The target is an RlpA-like double-psi beta-barrel domain-containing protein from Agaricomycetes: MSSHFSHFTLQLIVPLAGLGACGIVNKDTDYIAAVSHLLFDNYPGYKGGNPNNNPMCGRKVTATYKGKSVTVALTDRCEGCAVTDLDFSPSAFNQLADFALGRLSGVTWVWN

The starting binder is an antibody Fv: VH: QVQLQESGAEVMKPGASVKISCKATGYDFTEYDMEWMKQRPGGGLEYIGEIYPGKGLTYYNEKFKGKATFTADTSSNTAYMQLSSLTSEDSAVYYCARVSSEDEYWGQGTTLTVSS VL: DIELTQSPATLSVTPGDSVSLSCRASQSVGDRLHWYQQKSHEPPRLLIKYANTLESGIPSRFSGSGSGTDFTLSINSVETEDFGMYFCGQKKSLPHTFGGGTKLEIK

This is the structural model for those sequences.
């Protein structure tokens, strides 16, 4: 996996009454994000089947936007995301910008 | 400026294979997804799948598994789609597109005609 | 697969008319619905992203609205350059899918 990405869009994760791909109940106040299906499905050591078993689940990343940073746990899979996108929870998004903006361009992130 | 130049029109016989190229300029080829689409006469668009050239990661629409194969050559900034076991149903215009959440850039299209 | 149904199939108008094009999804796509224009012998061009955000360089007479399952593309005062095909596309769920299109033609 590349450890450095230079073109991202951030979106809010819409919490569901159900579970994310990692089997964790996602909440707006958690510092969490979803990654693209391309990264999730091809994560080293993931053999397919139950997505809760993906070794990516719970792994941390740090995203940076205009000098601000947030560290989040990866808990979900995004089928609509480009490979470099992260879909943040509202609390995590608000560490980078006003969540009313909805989407940011020029975010970078690295694996912790 | 981003440009995608696809290979020229192809006329093929049933049962053959064809490889369509998409040469990218004006951006870092390894940092963006490349999607492939099919458009048959009558205008219908279908998403075939995508490749992330930086790592060779692929997704195929189930309808096209076994039909389409994506590769990329990062030394020439060129993405490829191979279509195998051609039939008349494969006659269409095929597009590559560089896609991000911010914008999309489409190639000019490659017309494929499969006839006996 | 999420099916997108566009209506009408053909819309015949005079330049200066205002029009609305419909796209209905078989299940919710949130705001991950995009609109494309395709003129004769050209590739599709992105017009509206995320239901309502105008792509850079697209005239302000185009606008989009809706969320979930029902979406509308509006063109205020159609110009002659606007005639052609219009598609909606969803990027919420795999495989990503497109509608069948609406042809906008001169009356």
């Amino acid at each position: 996996m590349s450890s450095h990405f230079s073109h991202f869009t951030l979106q809010l994760i819409v919490p569901l009454a159900g579970l994310g791909a990692c089997g964790i109940v996602n909440k707006d106040t958690d510092y969490i994000a979803a990654v693209s299906h391309l990264l999730f499905d091809n994560y080293p050591g993931y053999k397919g089947g139950n997505p809760n078993n993906n070794p990516m689940c719970g792994r941390k990343v740090t995203a940076t936007y205009k000098g601000k940073s947030v560290t989040v746990a990866l808990t979900d899979r995004c089928e609509g995301c480009a490979v470099t996108d992260l879909d943040f929870s509202p609390s995590a998004f608000n560490q980078l910008a006003d969540f009313a903006l909805g989407r940011l361009s020029g975010v970078t992130w690295v694996w912790n | 400026q981003v440009q995608l130049q696809e290979s020229g029109a192809e006329v093929m016989k049933p049962g053959a294979s064809v490889k369509i190229s998409c040469k990218a300029t004006g951006y870092d080829f390894t940092e963006y997804d490349m999607e492939w689409m099919k458009q048959r006469p009558g205008g219908g668009l279908e998403y075939i799948g995508e490749i992330y050239p930086g790592k060779g990661l692929t997704y195929y629409n189930e309808k096209f598994k076994g039909k389409a194969t994506f590769t990329a050559d990062t030394s020439s900034n060129t993405a490829y789609m191979q279509l195998s076991s051609l039939t008349s149903e494969d006659s269409a215009v095929y597009y590559c597109a560089r896609v991000s959440s911010e914008d999309e850039y489409w190639g000019q299209g490659t017309t494929l005609t499969v006839s006996s | 697969d999420i099916e997108l149904t566009q209506s009408p199939a053909t819309l015949s108008v005079t330049p200066g008319d205002s029009v609305s094009l419909s796209c209905r999804a078989s299940q919710s796509v949130g705001d991950r619905l995009h609109w494309y224009q395709q003129k004769s012998h050209e590739p599709p061009r992105l017009l509206i992203k995320y239901a309502n955000t105008l792509e850079s360089g697209i005239p302000s007479r185009f606008s989009g609205s809706g969320s979930g399952t029902d979406f509308t593309l509006s063109i205020n005062s159609v110009e002659t350059e606007d005639f052609g095909m219009y598609f909606c596309g969803q990027k919420k769920s795999l495989p990503h899918t497109f509608g069948g299109g609406t042809k906008l033609e001169i009356k």

The site combines a helical patch (His37, Leu38, Asn42), a loop from Glu79 to Asp85, and strands carrying Thr9, Gln11, Asp87 and Arg103. Binder residues are marked VH or VL and numbered sequentially along each chain; unmarked residues belong to the target. All structures and binding outcomes here are computed, not measured.

## Candidate 1

VH S101Y replaces a serine hydrogen-bonded to Thr9 and Asp85, while VL K91Y replaces a lysine that grazes Gly80. The pair is predicted to destabilize the complex severely. No reliable pose emerges, perhaps because one or both rings crowd the interface.

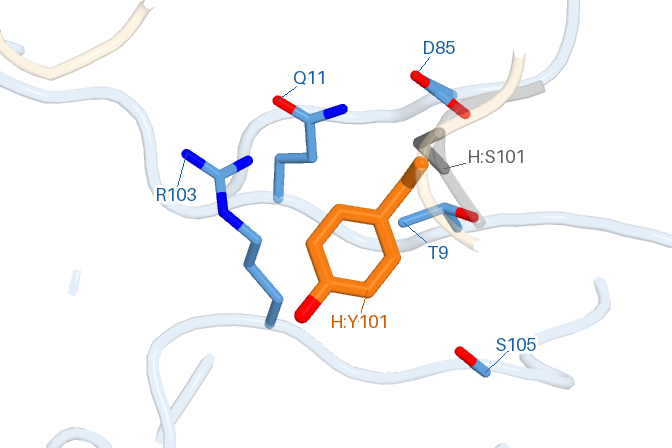
VH S101Y near Thr9 and Asp85, with the old side chain gray, the new one orange and target residues blue. Each close-up shows one of several predicted models, with close polar atoms joined by dashes; the description keeps to bonds found in a majority of the models.

## Candidate 2

VH Y59F alters a ring resting on His37. VL R32K changes an arginine that bonds to Gln11, the Gly80 backbone and Asp87. Predicted stability hardly moves, so the starting design remains the current lead. VH Phe59 still meets His37, suggesting the hydroxyl is dispensable, while VL Lys32 keeps only the Gln11 bond.

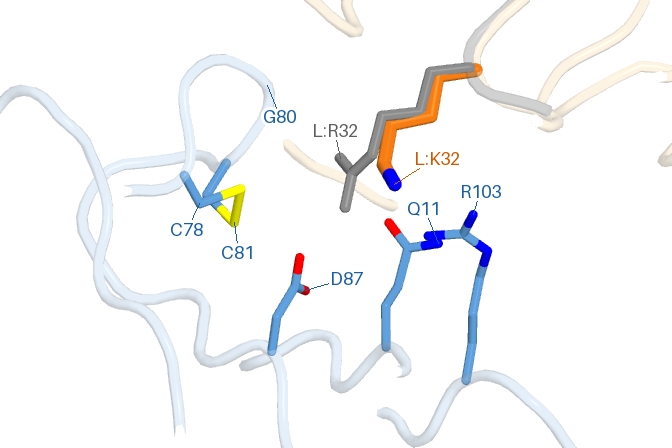
VL R32K with Gln11, Gly80 and Asp87.

## Candidate 3

VH E102I replaces a hydrogen-bond partner of Ser105, and VL Y50G removes a ring that bonds to Gln11 and lies against Arg103. This is expected to hurt. VH Ile102 contacts Thr9 and Ser105, but the glycine scarcely reaches Arg103, and VL Asp31 loses its salt bridge there. The new packing probably cannot repay those losses.

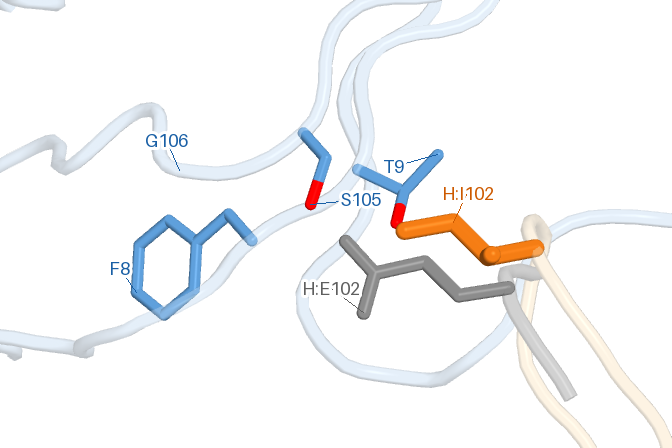
VH E102I beside Thr9 and Ser105.

## Candidate 4

VH D33S shortens an aspartate that sits against Ala82 and Val83 and bonds to the Val83 backbone. VL K91T changes the lysine near Gly80. Substantial destabilization is predicted. The serine only brushes Leu38 and Val83, and Gln11 loses its bonds to VL Arg32 and VL Tyr50, suggesting that the loosening spreads.

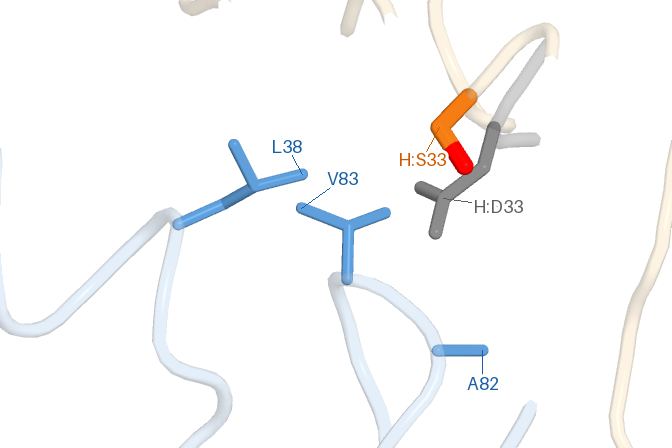
VH D33S with Leu38, Ala82 and Val83.

## Candidate 5

VH Y32I replaces a tyrosine bonded to His7, and VH K55L a lysine lying against Ser2. Together they are predicted to stabilize the complex, and this becomes the current lead. VH Ile32 has no lasting contact, but VH Leu55 meets Met1 and VH Tyr52 gains Phe5. This added hydrophobic packing may outweigh the lost bonds to His7 and between VL Arg32 and Gln11.

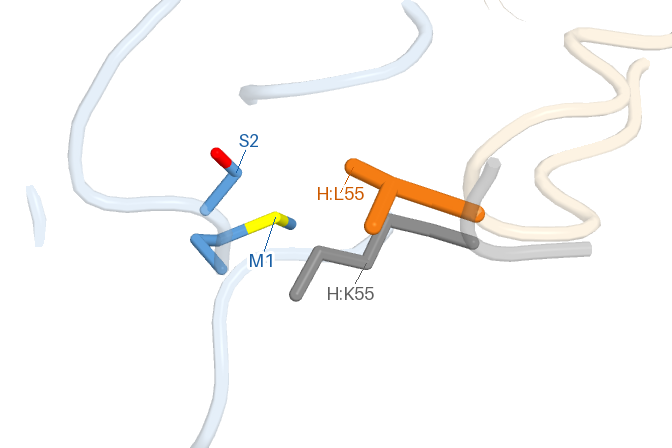
VH K55L near Met1 and Ser2.

## Candidate 6

VH I32T changes a residue with no stable contact. VL L94Y enlarges a leucine that packs against His37 and Glu79 and bonds to Glu79 through its backbone. The combination is expected to hurt badly. Without a dependable pose, crowding by the tyrosine is only a plausible guess.

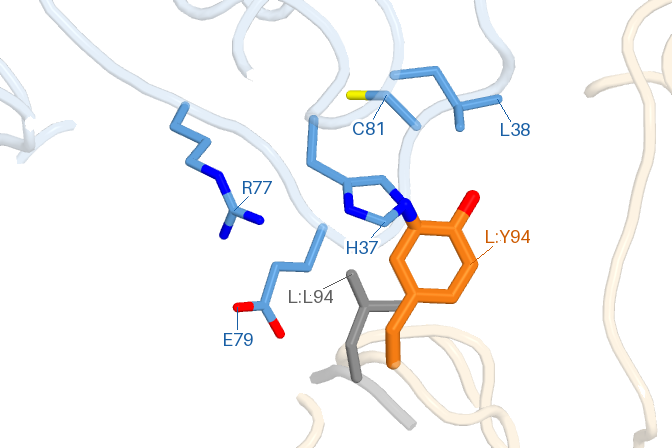
VL L94Y with His37 and Glu79.

## Candidate 7

VH D33E lengthens the aspartate at Ala82 and Val83, while VL Y50G removes the ring now packed against Gln11 and Arg103. The complex is predicted to be strongly destabilized. The glutamate preserves the old contacts, but the glycine barely reaches Arg103 and VL Arg32 stops packing against Gly80. The missing ring is a likely contributor, though the longer acid may add strain.

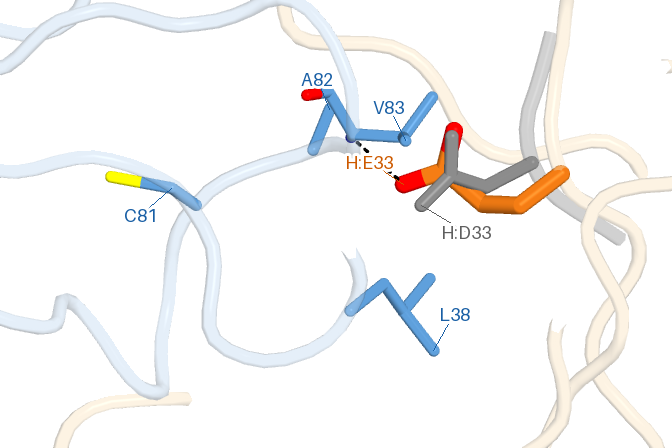
VH D33E beside Ala82 and Val83.

## Candidate 8

VH E50F replaces a glutamate resting on Leu38, and VL L94Y again replaces the leucine at His37 and Glu79. This is expected to hurt considerably, and no credible pose results. Both candidates carrying VL Tyr94 fare this way, which casts suspicion on that ring without isolating it.

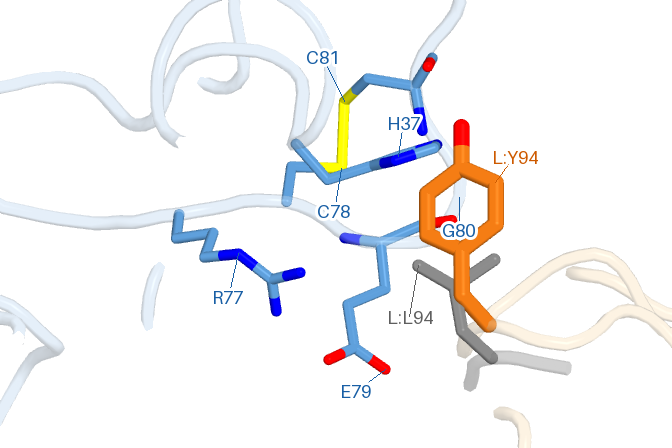
VL L94Y overlaid on the earlier design's pose, near His37 and Glu79.

## Candidate 9

VH D33N neutralizes the aspartate bonded to Val83, and VH L57I reshapes a leucine touching Leu38 and Asn42. The prediction is a destabilized complex. The isoleucine keeps both contacts, whereas the asparagine loses Ala82 and the backbone bond, and VH Tyr52 leaves Phe5. An amide may be a poorer acceptor here than a carboxylate.

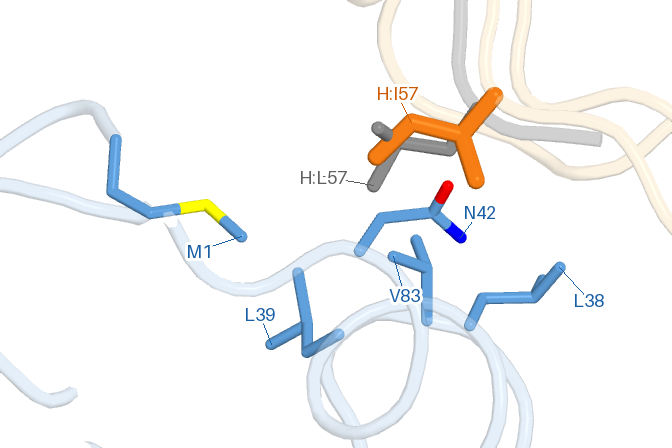
VH L57I with Leu38 and Asn42.

## Candidate 10

VH Y52F takes the hydroxyl off a ring contacting Phe5 and Val83. VL L94V trims the leucine at His37 and Glu79. These are expected neither to help nor to hurt, and the current lead stands. All those contacts survive, VH Phe52 adds Thr84, and VH Leu57 reaches Leu39. Both positions seem to tolerate a similar, slightly smaller side chain.

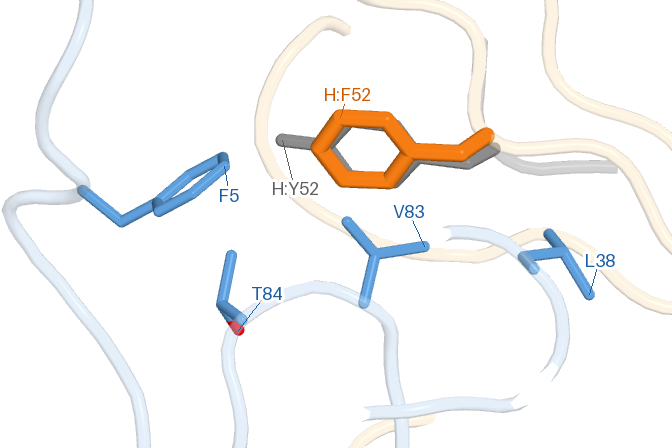
VH Y52F among Phe5, Val83 and Thr84.

## Candidate 11

VH D33F puts a ring in place of the aspartate bonded to Val83, while VL Y50A removes the ring at Gln11 and Arg103. Severe destabilization is predicted, with no trustworthy pose. Neither new side chain can hydrogen-bond, so two separate footholds are probably compromised.

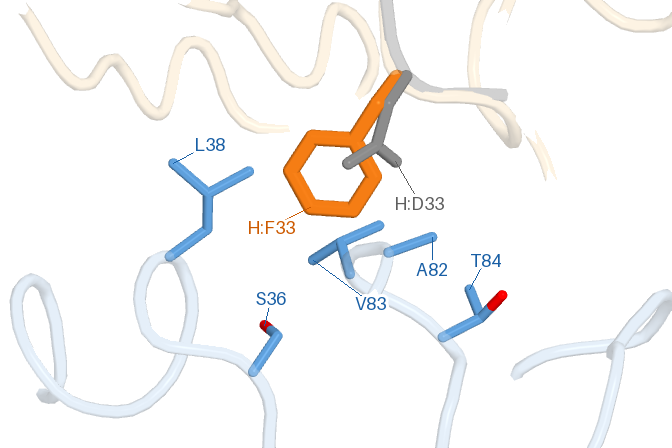
VH D33F overlaid on the earlier design's pose, near Ala82 and Val83.

## Candidate 12

VH I32L changes a residue without a steady partner, and VH E50I replaces the glutamate on Leu38. Predicted stability is about the same, and neither substitution is kept. VH Leu32 also finds no partner, and VH Ile50 only skims His37 and Leu38, so the acid appears inessential.

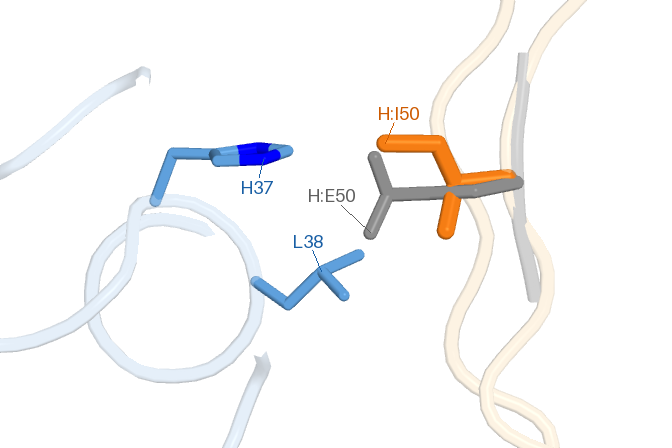
VH E50I near His37 and Leu38.

## Candidate 13

VH D33G and VH Y52G remove two side chains that meet Val83, one also touching Ala82 and the other Phe5. This is expected to hurt greatly. No convincing pose forms, plausibly because glycines leave little to cradle Val83 and make the binder's loops more flexible.

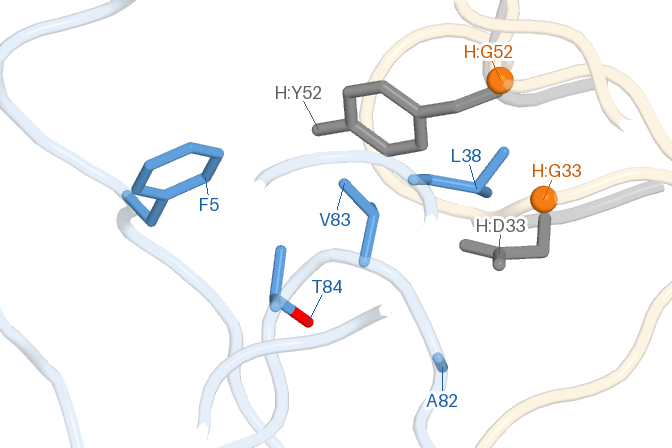
VH D33G and VH Y52G overlaid on the earlier design's pose, around Phe5, Ala82 and Val83.

## Candidate 14

VH Y52K swaps the ring on Phe5 and Val83 for a positive charge, and VH Y59F alters the ring on His37. The pair is predicted to destabilize the complex sharply. The binder adopts a different pose, with VH Lys52 against Ile24, salt-bridged to Asp30 and close to the like-charged Lys27. Since VH Y59F was tolerated earlier, the lysine is the likelier cause.

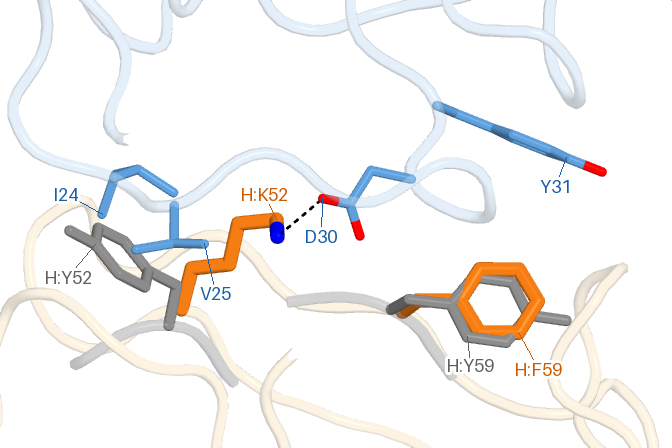
VH Y52K and VH Y59F near Ile24, Asp30 and Tyr31, with the old binder overlaid on the new pose.

## Candidate 15

VH I32Y restores the original tyrosine at a position lacking steady contact. VH S101R replaces the serine bonded to Thr9. The result is expected to help and becomes the current lead. The tyrosine does not regain His7, but VH Arg101 lies along Thr9 and Gln11 and forms salt bridges with Asp85 and Asp87. Pairing with both acids probably drives the gain, even though VL Arg32 lets go of Gly80.

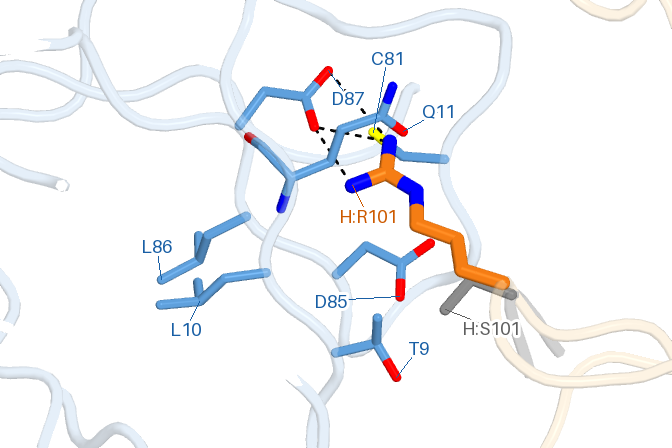
VH S101R with Thr9, Gln11, Asp85 and Asp87.

## Candidate 16

VH Y52N shrinks the ring now on Val83 and Thr84, while VH R101L replaces the arginine bridging Asp85 and Asp87. These substitutions are predicted to destabilize the complex. The asparagine keeps only Val83, and the leucine merely grazes Arg103, Leu104 and Ser105. VL Arg32 recovers its Gly80 bond, which seems too little to replace the salt bridges and packing.

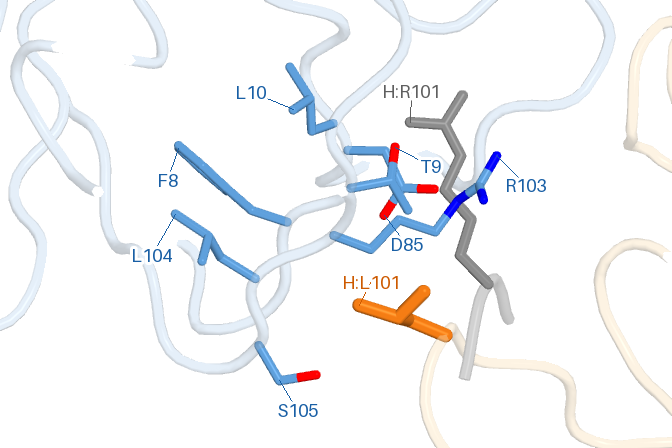
VH R101L near Thr9, Asp85, Arg103 and Ser105.

## Candidate 17

VH L57R puts a charge where leucine meets Leu38 and Asn42, and VL D31V removes the acid paired with Arg103. A large destabilization is predicted, leaving no reliable pose. Either a charge against a hydrophobic surface or a broken salt bridge could be responsible.

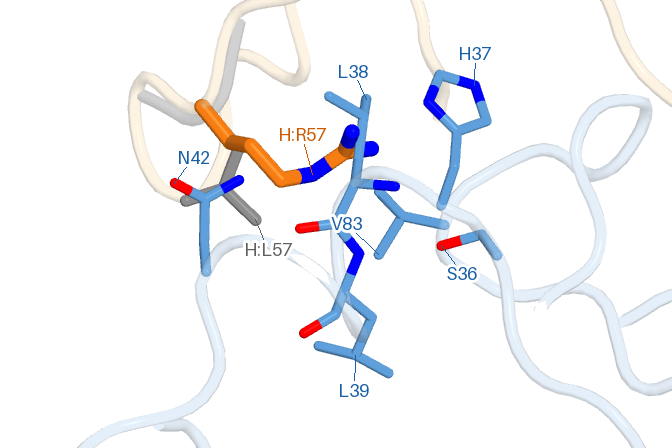
VH L57R overlaid on the earlier design's pose, near Leu38 and Asn42.

## Candidate 18

VL S93H replaces a serine that brushes Glu79, and VL L94H the leucine against His37 and Glu79. They are expected to hurt badly, and the pose is unresolved. As with tyrosine, a ring at VL 94 may fit poorly, though the neighboring histidine could share the blame.

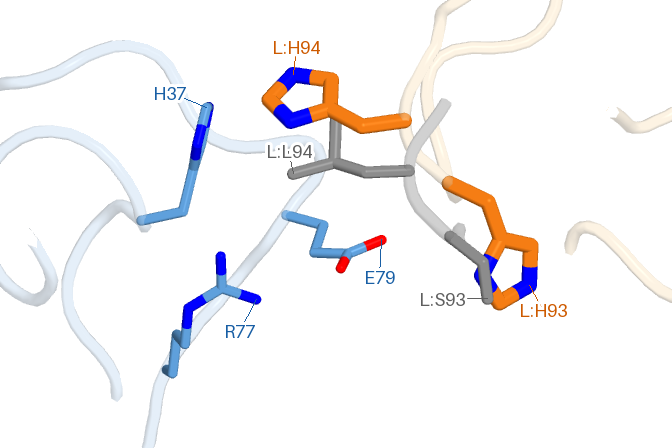
VL S93H and VL L94H with His37, Arg77 and Glu79.

## What the predictions favor

The best design overall is candidate 15: VH: QVQLQESGAEVMKPGASVKISCKATGYDFTEYDMEWMKQRPGGGLEYIGEIYPGLGLTYYNEKFKGKATFTADTSSNTAYMQLSSLTSEDSAVYYCARVSREDEYWGQGTTLTVSS VL: DIELTQSPATLSVTPGDSVSLSCRASQSVGDRLHWYQQKSHEPPRLLIKYANTLESGIPSRFSGSGSGTDFTLSINSVETEDFGMYFCGQKKSLPHTFGGGTKLEIK

It differs from the start only by VH K55L and VH S101R, and is predicted to form a much more stable complex.

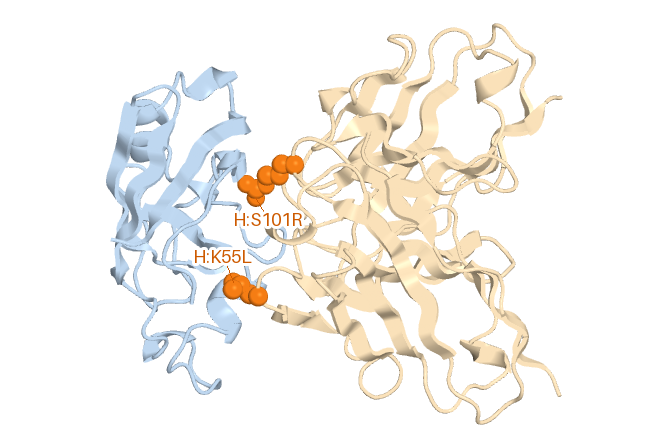
The final complex, with the target pale blue, the binder pale orange and the side chains that differ from the start as orange spheres.

Substitutions always came in pairs, so preferences at single positions are inferences. The predictions favor matched charges on the strand side of the site: arginine at VH 101 for Asp85 and Asp87, and aspartate at VL 31 for Arg103. Tyrosine at VL 50 covers Gln11 and Arg103, and every candidate that removes it fares worse.

Val83 is best served by aspartate at VH 33, bonding to its backbone, and by tyrosine or phenylalanine at VH 52. No replacement tried for that aspartate matches it. Hydrophobic packing is favored nearby, with leucine at VH 55 for Met1, leucine at VH 57 for Leu38, an aromatic ring at VH 59 for His37, and leucine or valine at VL 94 beside His37 and Glu79.

VH 32, VH 50 and VL 32 tolerate some variation. The predictions argue against rings at VL 94, positive charges at VH 52 or VH 57, and stripping away the side chains that hold Val83 and Arg103.